Design review of an antibody Fv against DhaM

The binder covers a patch of helices and adjoining loops on DhaM, the phosphotransferase subunit of the PTS-dependent dihydroxyacetone kinase from Lactococcus lactis subsp. lactis. The patch is rich in glutamate and aspartate, with methionine and phenylalanine side chains among them.

Target sequence: MTYGIVIVSHSPEIASGLKKLIREVAKNISLTAIGGLENGEIGTSFDRVMNAIEENEADNLLTFFDLGSARMNLDLVSEMTDKELTIFNVPLIEGAYTASALLEAGATFEAIKEQLEKMLIEK

Starting heavy and light variable domains: VH: QVQLVQSGAEVKKPGASVKVSCKASGYISPKLRIHWVRQAPGQGLEWMGYIVVAVGWTKYNEKFRGKATMTSDTSASTAYMELSSLRSDDTAVYYCARKSKYQKSLLYWGQGTTVTVSS VL: DIVMTQSPSTLSASVGDRVTITCKASQDISKNLAWYQQKPGKAPKLLISDATTLQSGVPSRFSGSGSGTEFTLTISSLQPDDFATYFCQQHRRTPWTFGQGTKLEIK

Predicted starting complex, target first:
């Protein structure tokens, strides 16, 4: 069982900044981050989310997103990928950072899920 | 039982186009992916990309972008690959293949379609 | 792109010989490697997945080993049916890439 982290944001800058932040504490995890449309504008793209999921080396993906239409694209990709996606309704920065640090430290998926459940929000 | 059946051999002149089909039968999933692999005569195997049949989403090996166009017909569980502006070095056997459920290895292969480009 | 290099390109051996084919990746691919057998006029056949996992129906004389950048396919006692070309293939990153092939000729 391999686990990885996927970040989906409406902003290219948020996605890249968060990836950089996480790499300071989680150098070895499988991590993909995508933000914005193909042209770099604010939004989400099914094609770009699909690519981020398919190109992540892990088979079990913990996924984090900023706003509602990013969740919609994750739901669609979940129907089309052969990978196992878990989509967390947690704050993007805090949730992805916490999950990544725990995964780097060797925490189990269930332990990570338990920690993330303390952060649940309505999105 | 899983099967991939490809369209028959094609002989084309330089500059023409060809469209190869690959029909999946047996166990069919809405997550069906069809990979395309090229083998020129006496040569090795080259991965060209894949298509997710249900939605038409494609991932290309950049080497073949512009030469190959992958499409699908979801209702027929069929993938297509069109080769444009054919040249003699496009002469090859083109395979479609499907990976195993739990691994990224290509387990199920079509019989291959020979495309010959000559004057 | 990850370059896969096989050695040798051609190998001649007798029935009963132990045969080893090597595959080297240009960067770390962990265990993301498959081995295929291809006979003339036929599609490739998957032998080994994830570097070491023998596919169902493949004779136990075939085995795979390695991780990282170096991998081997071993045939412990060569049989006449093993005349074929063998390919390794990495699946860590797209584009997926194959080794150039090793043609195994039976003496």
């Amino acid at each position: 069982m391999t686990y990885g982290i996927v970040i989906v944001s409406h902003s290219p800058e948020i996605a890249s900044g968060l990836k950089k932040l996480i790499r300071e504490v989680a150098k070895n995890i499988s991590l993909t981050a995508i933000g914005g449309l193909e042209n770099g504008e604010i939004g989400t793209s099914f094609d770009r989310v699909m690519n981020a999921i398919e190109e992540n080396e892990a088979d079990n993906l913990l996924t984090f997103f900023d706003l509602g239409s990013a969740r919609m694209n994750l739901d669609l990709v979940s129907e089309m990928t052969d990978k196992e996606l878990t989509i967390f309704n947690v704050p993007l920065i805090e949730g992805a950072y916490t999950a990544s640090a725990l995964l780097e430290a060797g925490a189990t998926f269930e332990a990570i899920k338990e920690q993330l459940e303390k952060m649940l929000i309505e999105k | 039982q899983v099967q991939l059946v490809q369209s028959g051999a094609e002989v084309k002149k330089p500059g023409a186009s060809v469209k190869v089909s690959c029909k999946a039968s047996g166990y069919i999933s809405p997550k069906l992916r069809i990979h395309w692999v090229r083998q020129a005569p006496g040569q090795g195997l080259e991965w060209m990309g894949y298509i997710v049949v249900a939605v038409g989403w494609t991932k290309y090996n950049e080497k073949f972008r512009g030469k190959a166009t992958m499409t699908s017909d979801t209702s027929a569980s069929t993938a297509y690959m069109e080769l444009s502006s054919l040249r003699s070095d496009d002469t090859a056997v083109y395979y479609c293949a499907r990976k195993s459920k739990y691994q990224k290895s290509l387990l199920y292969w079509g019989q291959g379609t020979t495309v010959t480009v000559s004057s | 792109d990850i370059v896969m290099t096989q050695s040798p390109s051609t190998l001649s051996a007798s029935v009963g010989d132990r045969v080893t084919i090597t595959c080297k990746a240009s960067q770390d691919i962990s265990k993301n490697l498959a081995w295929y057998q291809q006979k003339p006029g036929k599609a490739p056949k998957l032998l080994i997945s994830d570097a070491t996992t023998l596919q169902s129906g493949v004779p136990s004389r075939f085995s795979g080993s390695g991780s990282g950048t170096e991998f081997t396919l071993t045939i412990s006692s060569l049989q006449p049916d093993d005349f074929a070309t063998y390919f390794c293939q990495q699946h860590r990153r797209t584009p997926w890439t194959f080794g150039q092939g090793t043609k195994l000729e039976i003496k």

All structures and outcomes here are computed, not measured, and come from judging the interface in predicted complexes. Numbering runs sequentially along each chain. Binder residues are marked heavy or light, and each step modifies the current lead, initially the starting design.

The first step combines heavy p.Arg33Asn and p.Trp57Phe with light p.Arg92Tyr and p.Thr94Asn. Heavy Arg33, in CDR-H1, forms a salt bridge with target Glu54 and a hydrogen bond to the Met80 backbone. Heavy Trp57, in CDR-H2, lies along the target helix from Phe46 to Glu54. In CDR-L3, light Arg92 pairs with target Glu57 and light Thr94 hydrogen-bonds to target Glu55. The result is a large predicted loss, with no reliable placement of the binder. Removing positive partners for the target's acids is a plausible cause, though no swap is isolated.

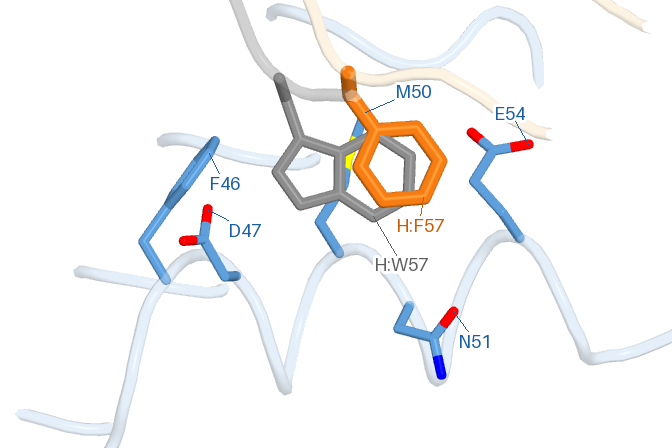
Heavy p.Trp57Phe, old side chain gray and new orange, with target Phe46, Asp47, Met50, Asn51 and Glu54 in blue. Throughout, dashed lines are the polar contacts of just the one model drawn; the description keeps to bonds found in a majority of the models.

Next come heavy p.Trp57Phe, p.Lys99Asn and p.Leu107Ala with light p.Ser30Leu. Heavy Trp57 covers the helix, and heavy Lys99, in CDR-H3, pairs with target Asp82; the others make no lasting contact. A large predicted loss follows. The new contacts are too uncertain to read, but losing the charge facing target Asp82 may contribute.

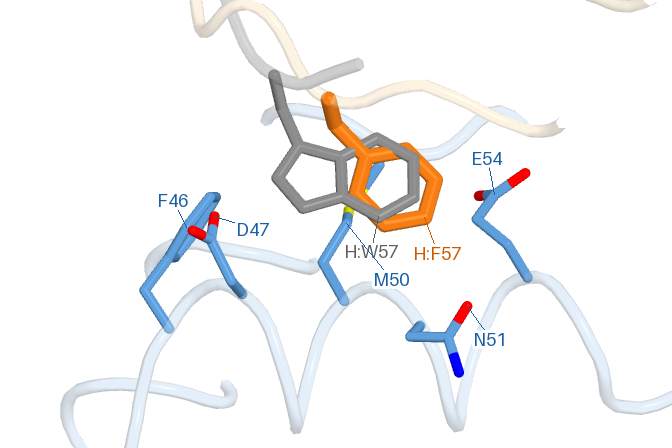
Heavy p.Trp57Phe beside target Phe46, Asp47, Met50, Asn51 and Glu54.

Another step joins heavy p.Trp57Phe, p.Lys99Arg and p.Lys104Arg to light p.His91Phe. Besides the helix contact and the bridge to target Asp82, this involves heavy Lys104, which grazes target Glu57 and Asp59, and light His91, which has no steady partner. The set gives a predicted loss. Heavy Arg99 keeps the bridge and heavy Arg104 rests against target Asp82, but heavy Phe57 covers less helix and lacks tryptophan's hydrogen bond to target Asp47. Some contacts with target Met80 and Thr81 also disappear, so looser packing may be responsible.

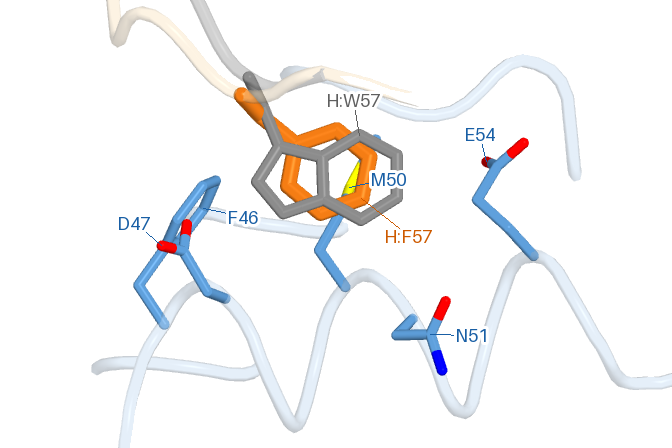
Heavy p.Trp57Phe with the target helix residues Phe46, Asp47, Met50, Asn51 and Glu54.

Heavy p.Arg33Tyr, p.Lys99Leu and p.Lys104Asn are then tried with light p.Arg92Lys. The old residues supply salt bridges to target Glu54, Asp82 and Glu57. The predicted loss is large, and the binder finds no dependable position. The heavy swaps all remove positive charge, which probably suits this acidic surface poorly.

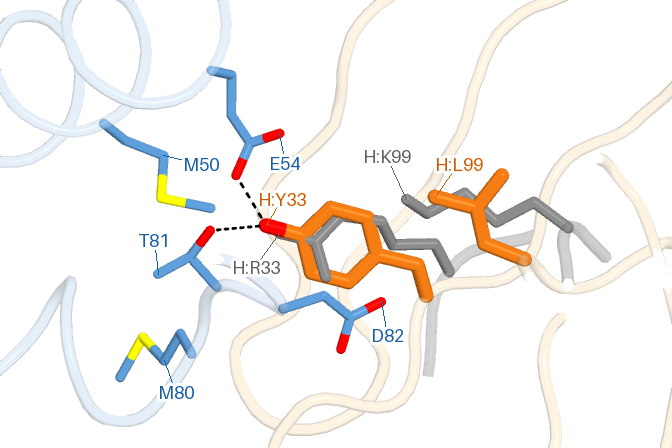
Heavy p.Arg33Tyr and p.Lys99Leu near target Met50, Glu54, Met80, Thr81 and Asp82.

Still on the starting design, heavy p.Trp57Phe accompanies light p.His91Arg, p.Thr94Ser and p.Pro95Arg. Heavy Trp57 lies on the helix and light Thr94 bonds to target Glu55, while the others lack steady contacts. This brings a slight predicted gain and becomes the current lead. Heavy Phe57 sits against target Asp47, Met50 and Asn51, light Ser94 only brushes target Glu55, and neither new arginine has a stable partner. The contacts do not explain the gain, although longer-range attraction from the added charge might. Phenylalanine at heavy 57 is evidently tolerated in this company.

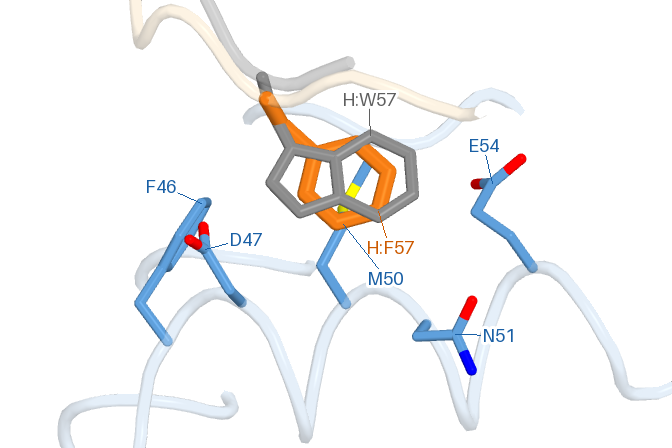
Heavy p.Trp57Phe facing target Phe46, Asp47, Met50, Asn51 and Glu54.

That lead receives heavy p.Val52Ile, p.Ser100Asp and p.Leu107Ala. Heavy Val52, in CDR-H2, just reaches target Met50 and Met80, and the CDR-H3 residues hold no contact. The prediction is essentially unchanged, so the swaps are dropped. Heavy Ile52 settles against target Met80 and heavy Arg33 adds a bridge to target Asp82, but hydrogen bonds to target Thr81 and Asn51 are lost. These changes may cancel.

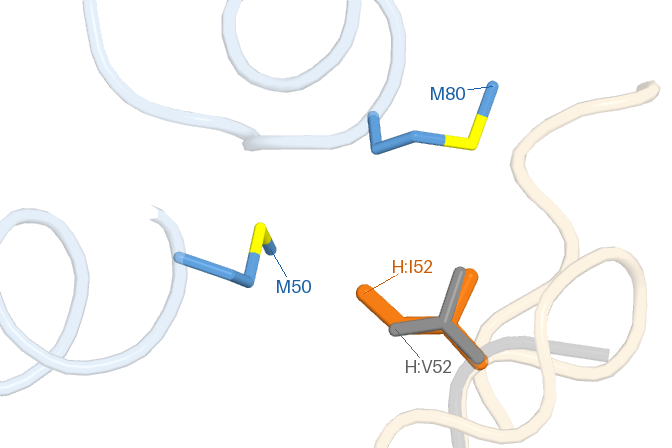
Heavy p.Val52Ile beside target Met50 and Met80.

The following step makes heavy p.Arg33Lys and p.Tyr50Lys with light p.Arg92Tyr and p.Arg93Glu. Both old heavy residues engage target Glu54, and both light arginines pair with target Glu57. It produces a large predicted loss and no trustworthy complex. Replacing those arginines with a neutral ring and an acid could turn attraction into repulsion, though the heavy swaps may matter too.

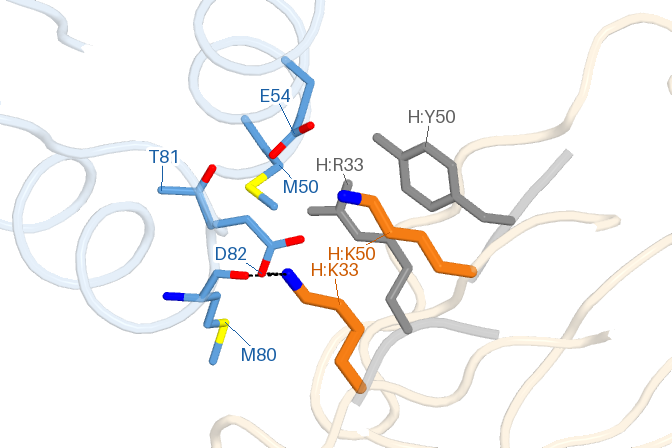
Heavy p.Arg33Lys and p.Tyr50Lys near target Met50, Glu54, Met80, Thr81 and Asp82.

Heavy p.Lys31Asn, p.Phe57Arg and p.Lys99Phe come together next. Heavy Lys31 lies against target Glu79 and Met80 and bonds to the Thr81 backbone, heavy Phe57 covers target Met50, and heavy Lys99 pairs with target Asp82. Here the predicted loss is large, leaving the pose unresolved. With charged and aromatic side chains trading places, the likely lesson is that the location of each matters.

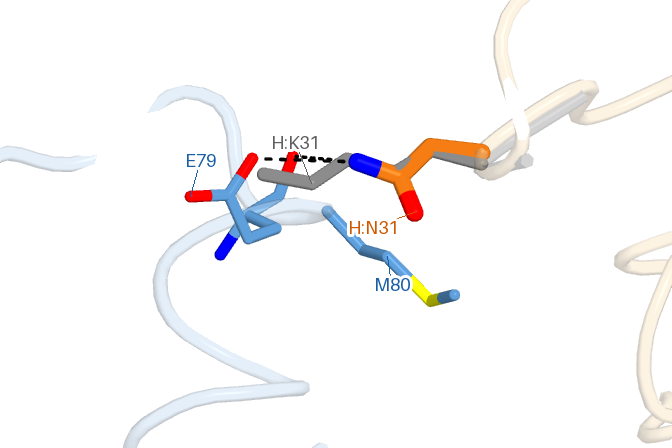
Heavy p.Lys31Asn near target Glu79 and Met80, with the old binder laid onto the new pose.

Heavy p.Val52Ile is then made alone, at the valine that skims target Met50 and Met80. Neither gain nor loss is predicted, and the lead stands. Isoleucine meets target Met80 while heavy Val55 loses its contact there, suggesting that the extra methyl group merely redistributes packing.

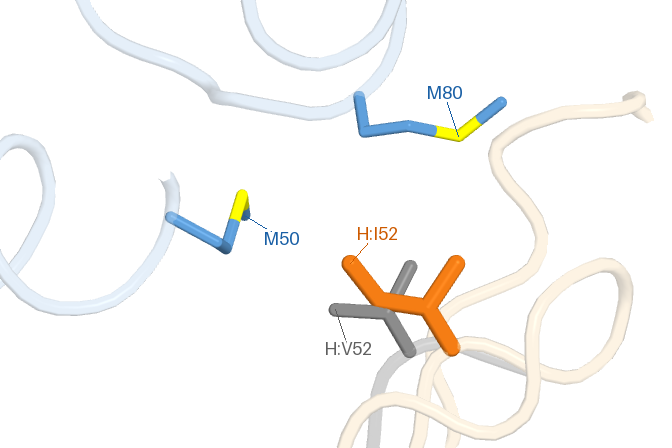
Heavy p.Val52Ile with target Met50 and Met80.

Light p.Lys31Asn, in CDR-L1, joins the reversions light p.Ser94Thr and p.Arg95Pro. Of the old residues, only light Ser94 reaches the target, faintly, at Glu55. The predicted outcome is level, and the lead is kept. Light Thr94 regains its hydrogen bond to target Glu55, while bonds to target Thr81 and Asn51 lapse elsewhere. Neither light Ser94 nor light Arg95 appears essential at this stage, which weakens the charge explanation for the earlier gain.

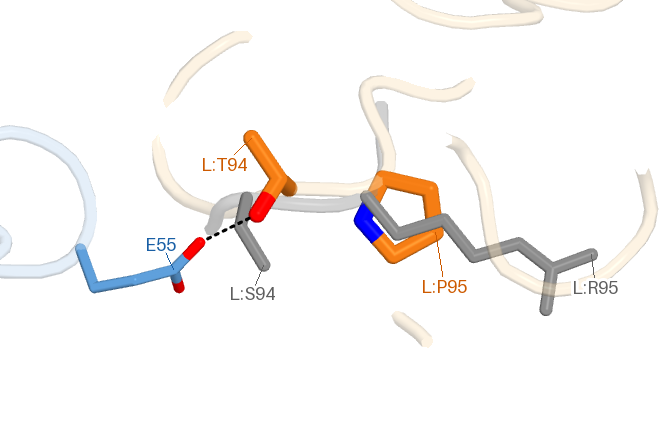
Light p.Ser94Thr and p.Arg95Pro beside target Glu55.

The next swaps are heavy p.Pro30Val, p.Lys31Leu and p.Phe57His. The proline grazes target Met80, the lysine engages target Glu79 through Thr81, and the phenylalanine rests on the helix around target Met50. A large predicted loss results, without a credible pose. Leucine lacks lysine's charge and hydrogen-bonding tip, and histidine is more polar than phenylalanine, so either could contribute.

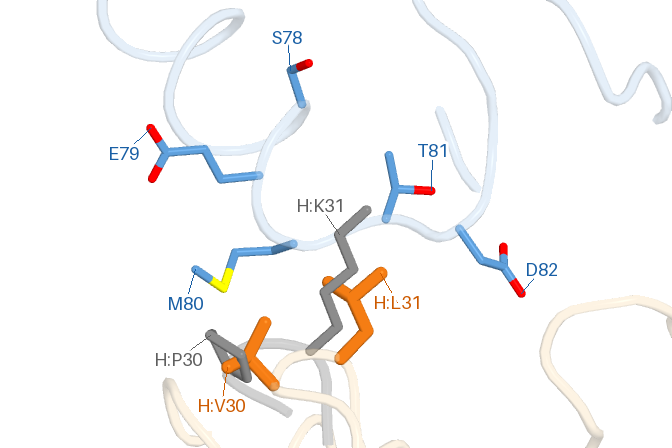
Heavy p.Lys31Leu and p.Pro30Val near target Ser78 through Asp82.

Heavy p.Tyr102Asn alone replaces a CDR-H3 ring with no regular target contact. The prediction stays about the same, and the swap is not kept. Asparagine also finds no partner, so this position probably contributes little directly.

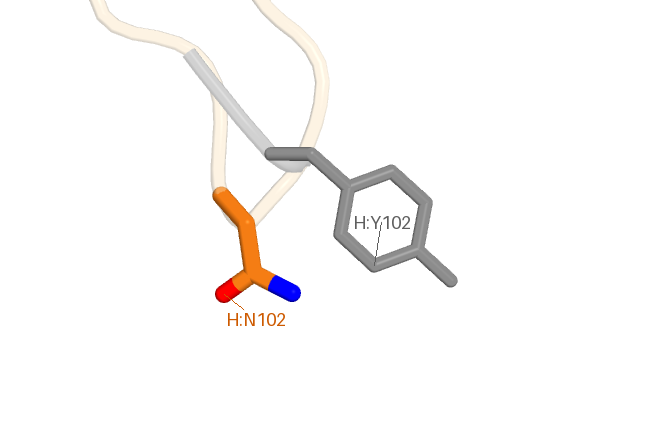
Heavy p.Tyr102Asn, with no target residue close enough to draw.

Heavy p.Pro30Lys is now combined with heavy p.Ser100Asp and p.Tyr102Asn. Only the proline touches the target, marginally, at Met80. A slight predicted gain makes this the current lead. Heavy Lys30 lies against target Glu79 and Met80 and forms a salt bridge with that glutamate, while the other new residues remain unengaged. The lysine is the likeliest contributor, since its companions have appeared in neutral steps.

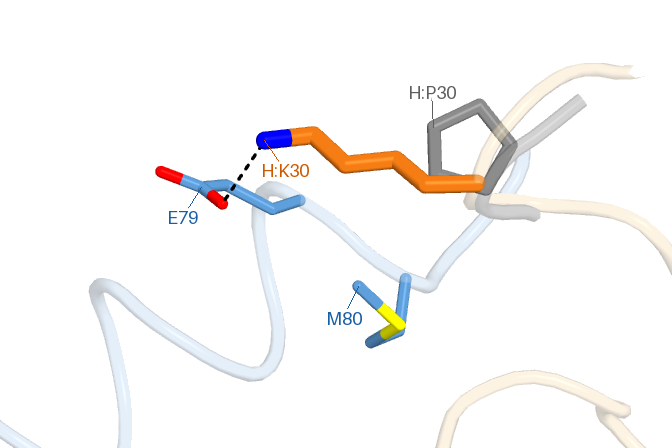
Heavy p.Pro30Lys beside target Glu79 and Met80.

Heavy p.Lys30Pro reverts just that lysine, the partner of target Glu79 and Met80. The outcome is a predicted loss, so lysine stays. Proline makes no salt bridge and scarcely reaches target Met80, and heavy Val52 and Val55 also lose their packing there. This isolated swap supports a role for lysine's charge, its reach, or both.

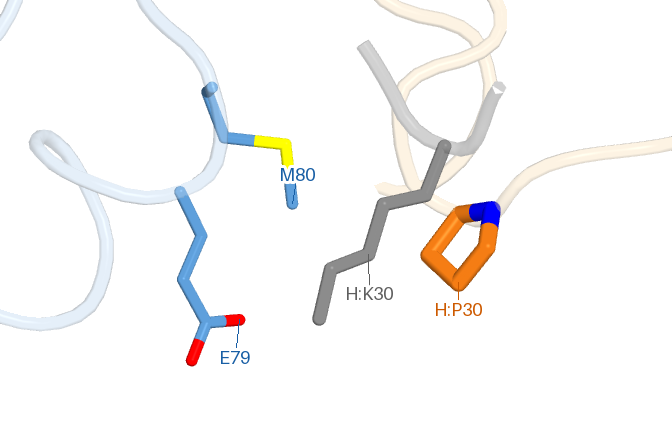
Heavy p.Lys30Pro beside target Glu79 and Met80.

With heavy p.Lys30Arg, the same partner of target Glu79 and Met80 becomes arginine. No clear change is predicted, and the lead retains lysine. Arginine preserves the salt bridge and the methionine contact, suggesting that either long, positive side chain serves.

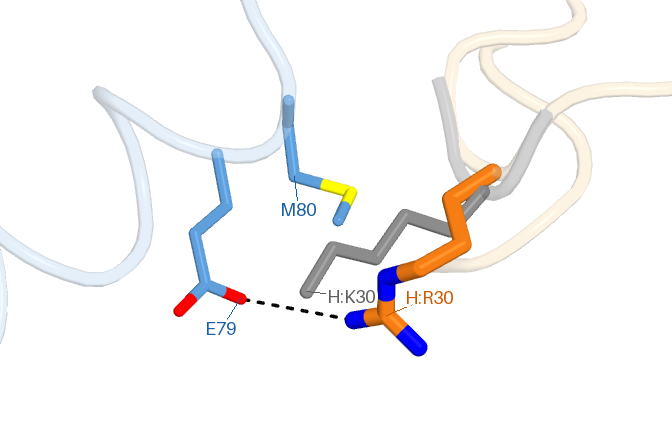
Heavy p.Lys30Arg beside target Glu79 and Met80.

Light p.Trp96Phe changes a CDR-L3 residue that has no steady contact with the target. It yields a predicted gain and becomes the current lead. Phenylalanine makes no steady contact either, but light Arg93 now rests against target Glu55, and light Ser94 touches and hydrogen-bonds to target Glu54. The benefit therefore looks indirect, perhaps because the smaller ring lets the loop settle closer.

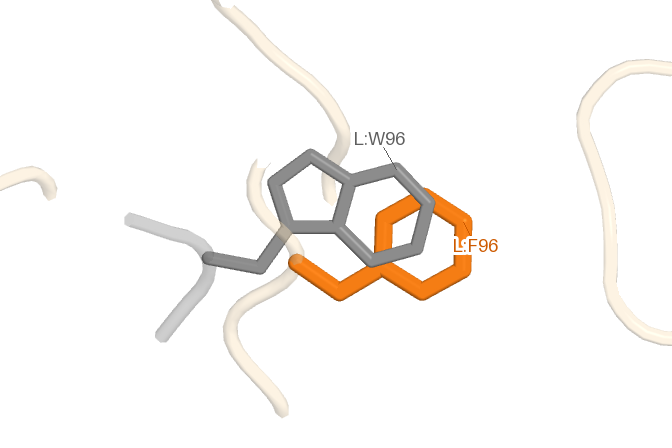
Light p.Trp96Phe, with no target residue close enough to draw.

This lead is the best design overall, carrying heavy p.Pro30Lys, p.Trp57Phe, p.Ser100Asp and p.Tyr102Asn with light p.His91Arg, p.Thr94Ser, p.Pro95Arg and p.Trp96Phe. It shows a large predicted gain over the start, with moderate confidence in the modelled interface.

Final sequence: VH: QVQLVQSGAEVKKPGASVKVSCKASGYISKKLRIHWVRQAPGQGLEWMGYIVVAVGFTKYNEKFRGKATMTSDTSASTAYMELSSLRSDDTAVYYCARKDKNQKSLLYWGQGTTVTVSS VL: DIVMTQSPSTLSASVGDRVTITCKASQDISKNLAWYQQKPGKAPKLLISDATTLQSGVPSRFSGSGSGTEFTLTISSLQPDDFATYFCQQRRRSRFTFGQGTKLEIK

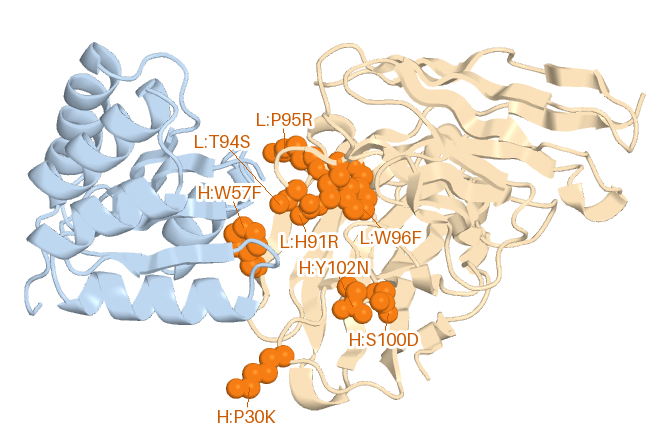
The final complex, target pale blue and binder pale orange, with side chains that differ from the start as orange spheres.

The predictions favor long, positive side chains placed opposite the target's acids. In the final model, heavy Arg33 pairs with target Glu54, heavy Lys59 and light Arg95 with target Glu55, light Arg92 and Arg93 with target Glu57, heavy Lys104 with target Asp59, and heavy Lys99 with target Asp82. Heavy Lys31 bonds to the target Thr81 backbone, while heavy Tyr50 and light Ser94 offer hydrogen bonds to target Glu54. Lysine or arginine is preferred to proline at heavy 30, although its bridge to target Glu79 is not a steady feature of the final model.

They also favor an aromatic ring at heavy 57 over target Met50, compact nonpolar residues at heavy 52, 54 and 55 around target Met80, and phenylalanine over tryptophan at light 96. Extra bulk at heavy 52 brings no predicted benefit. The combinations to avoid are those that strip positive charge from heavy 31, 33 or 99 or light 92 or 93: each gives a large predicted loss, though none isolates a single position.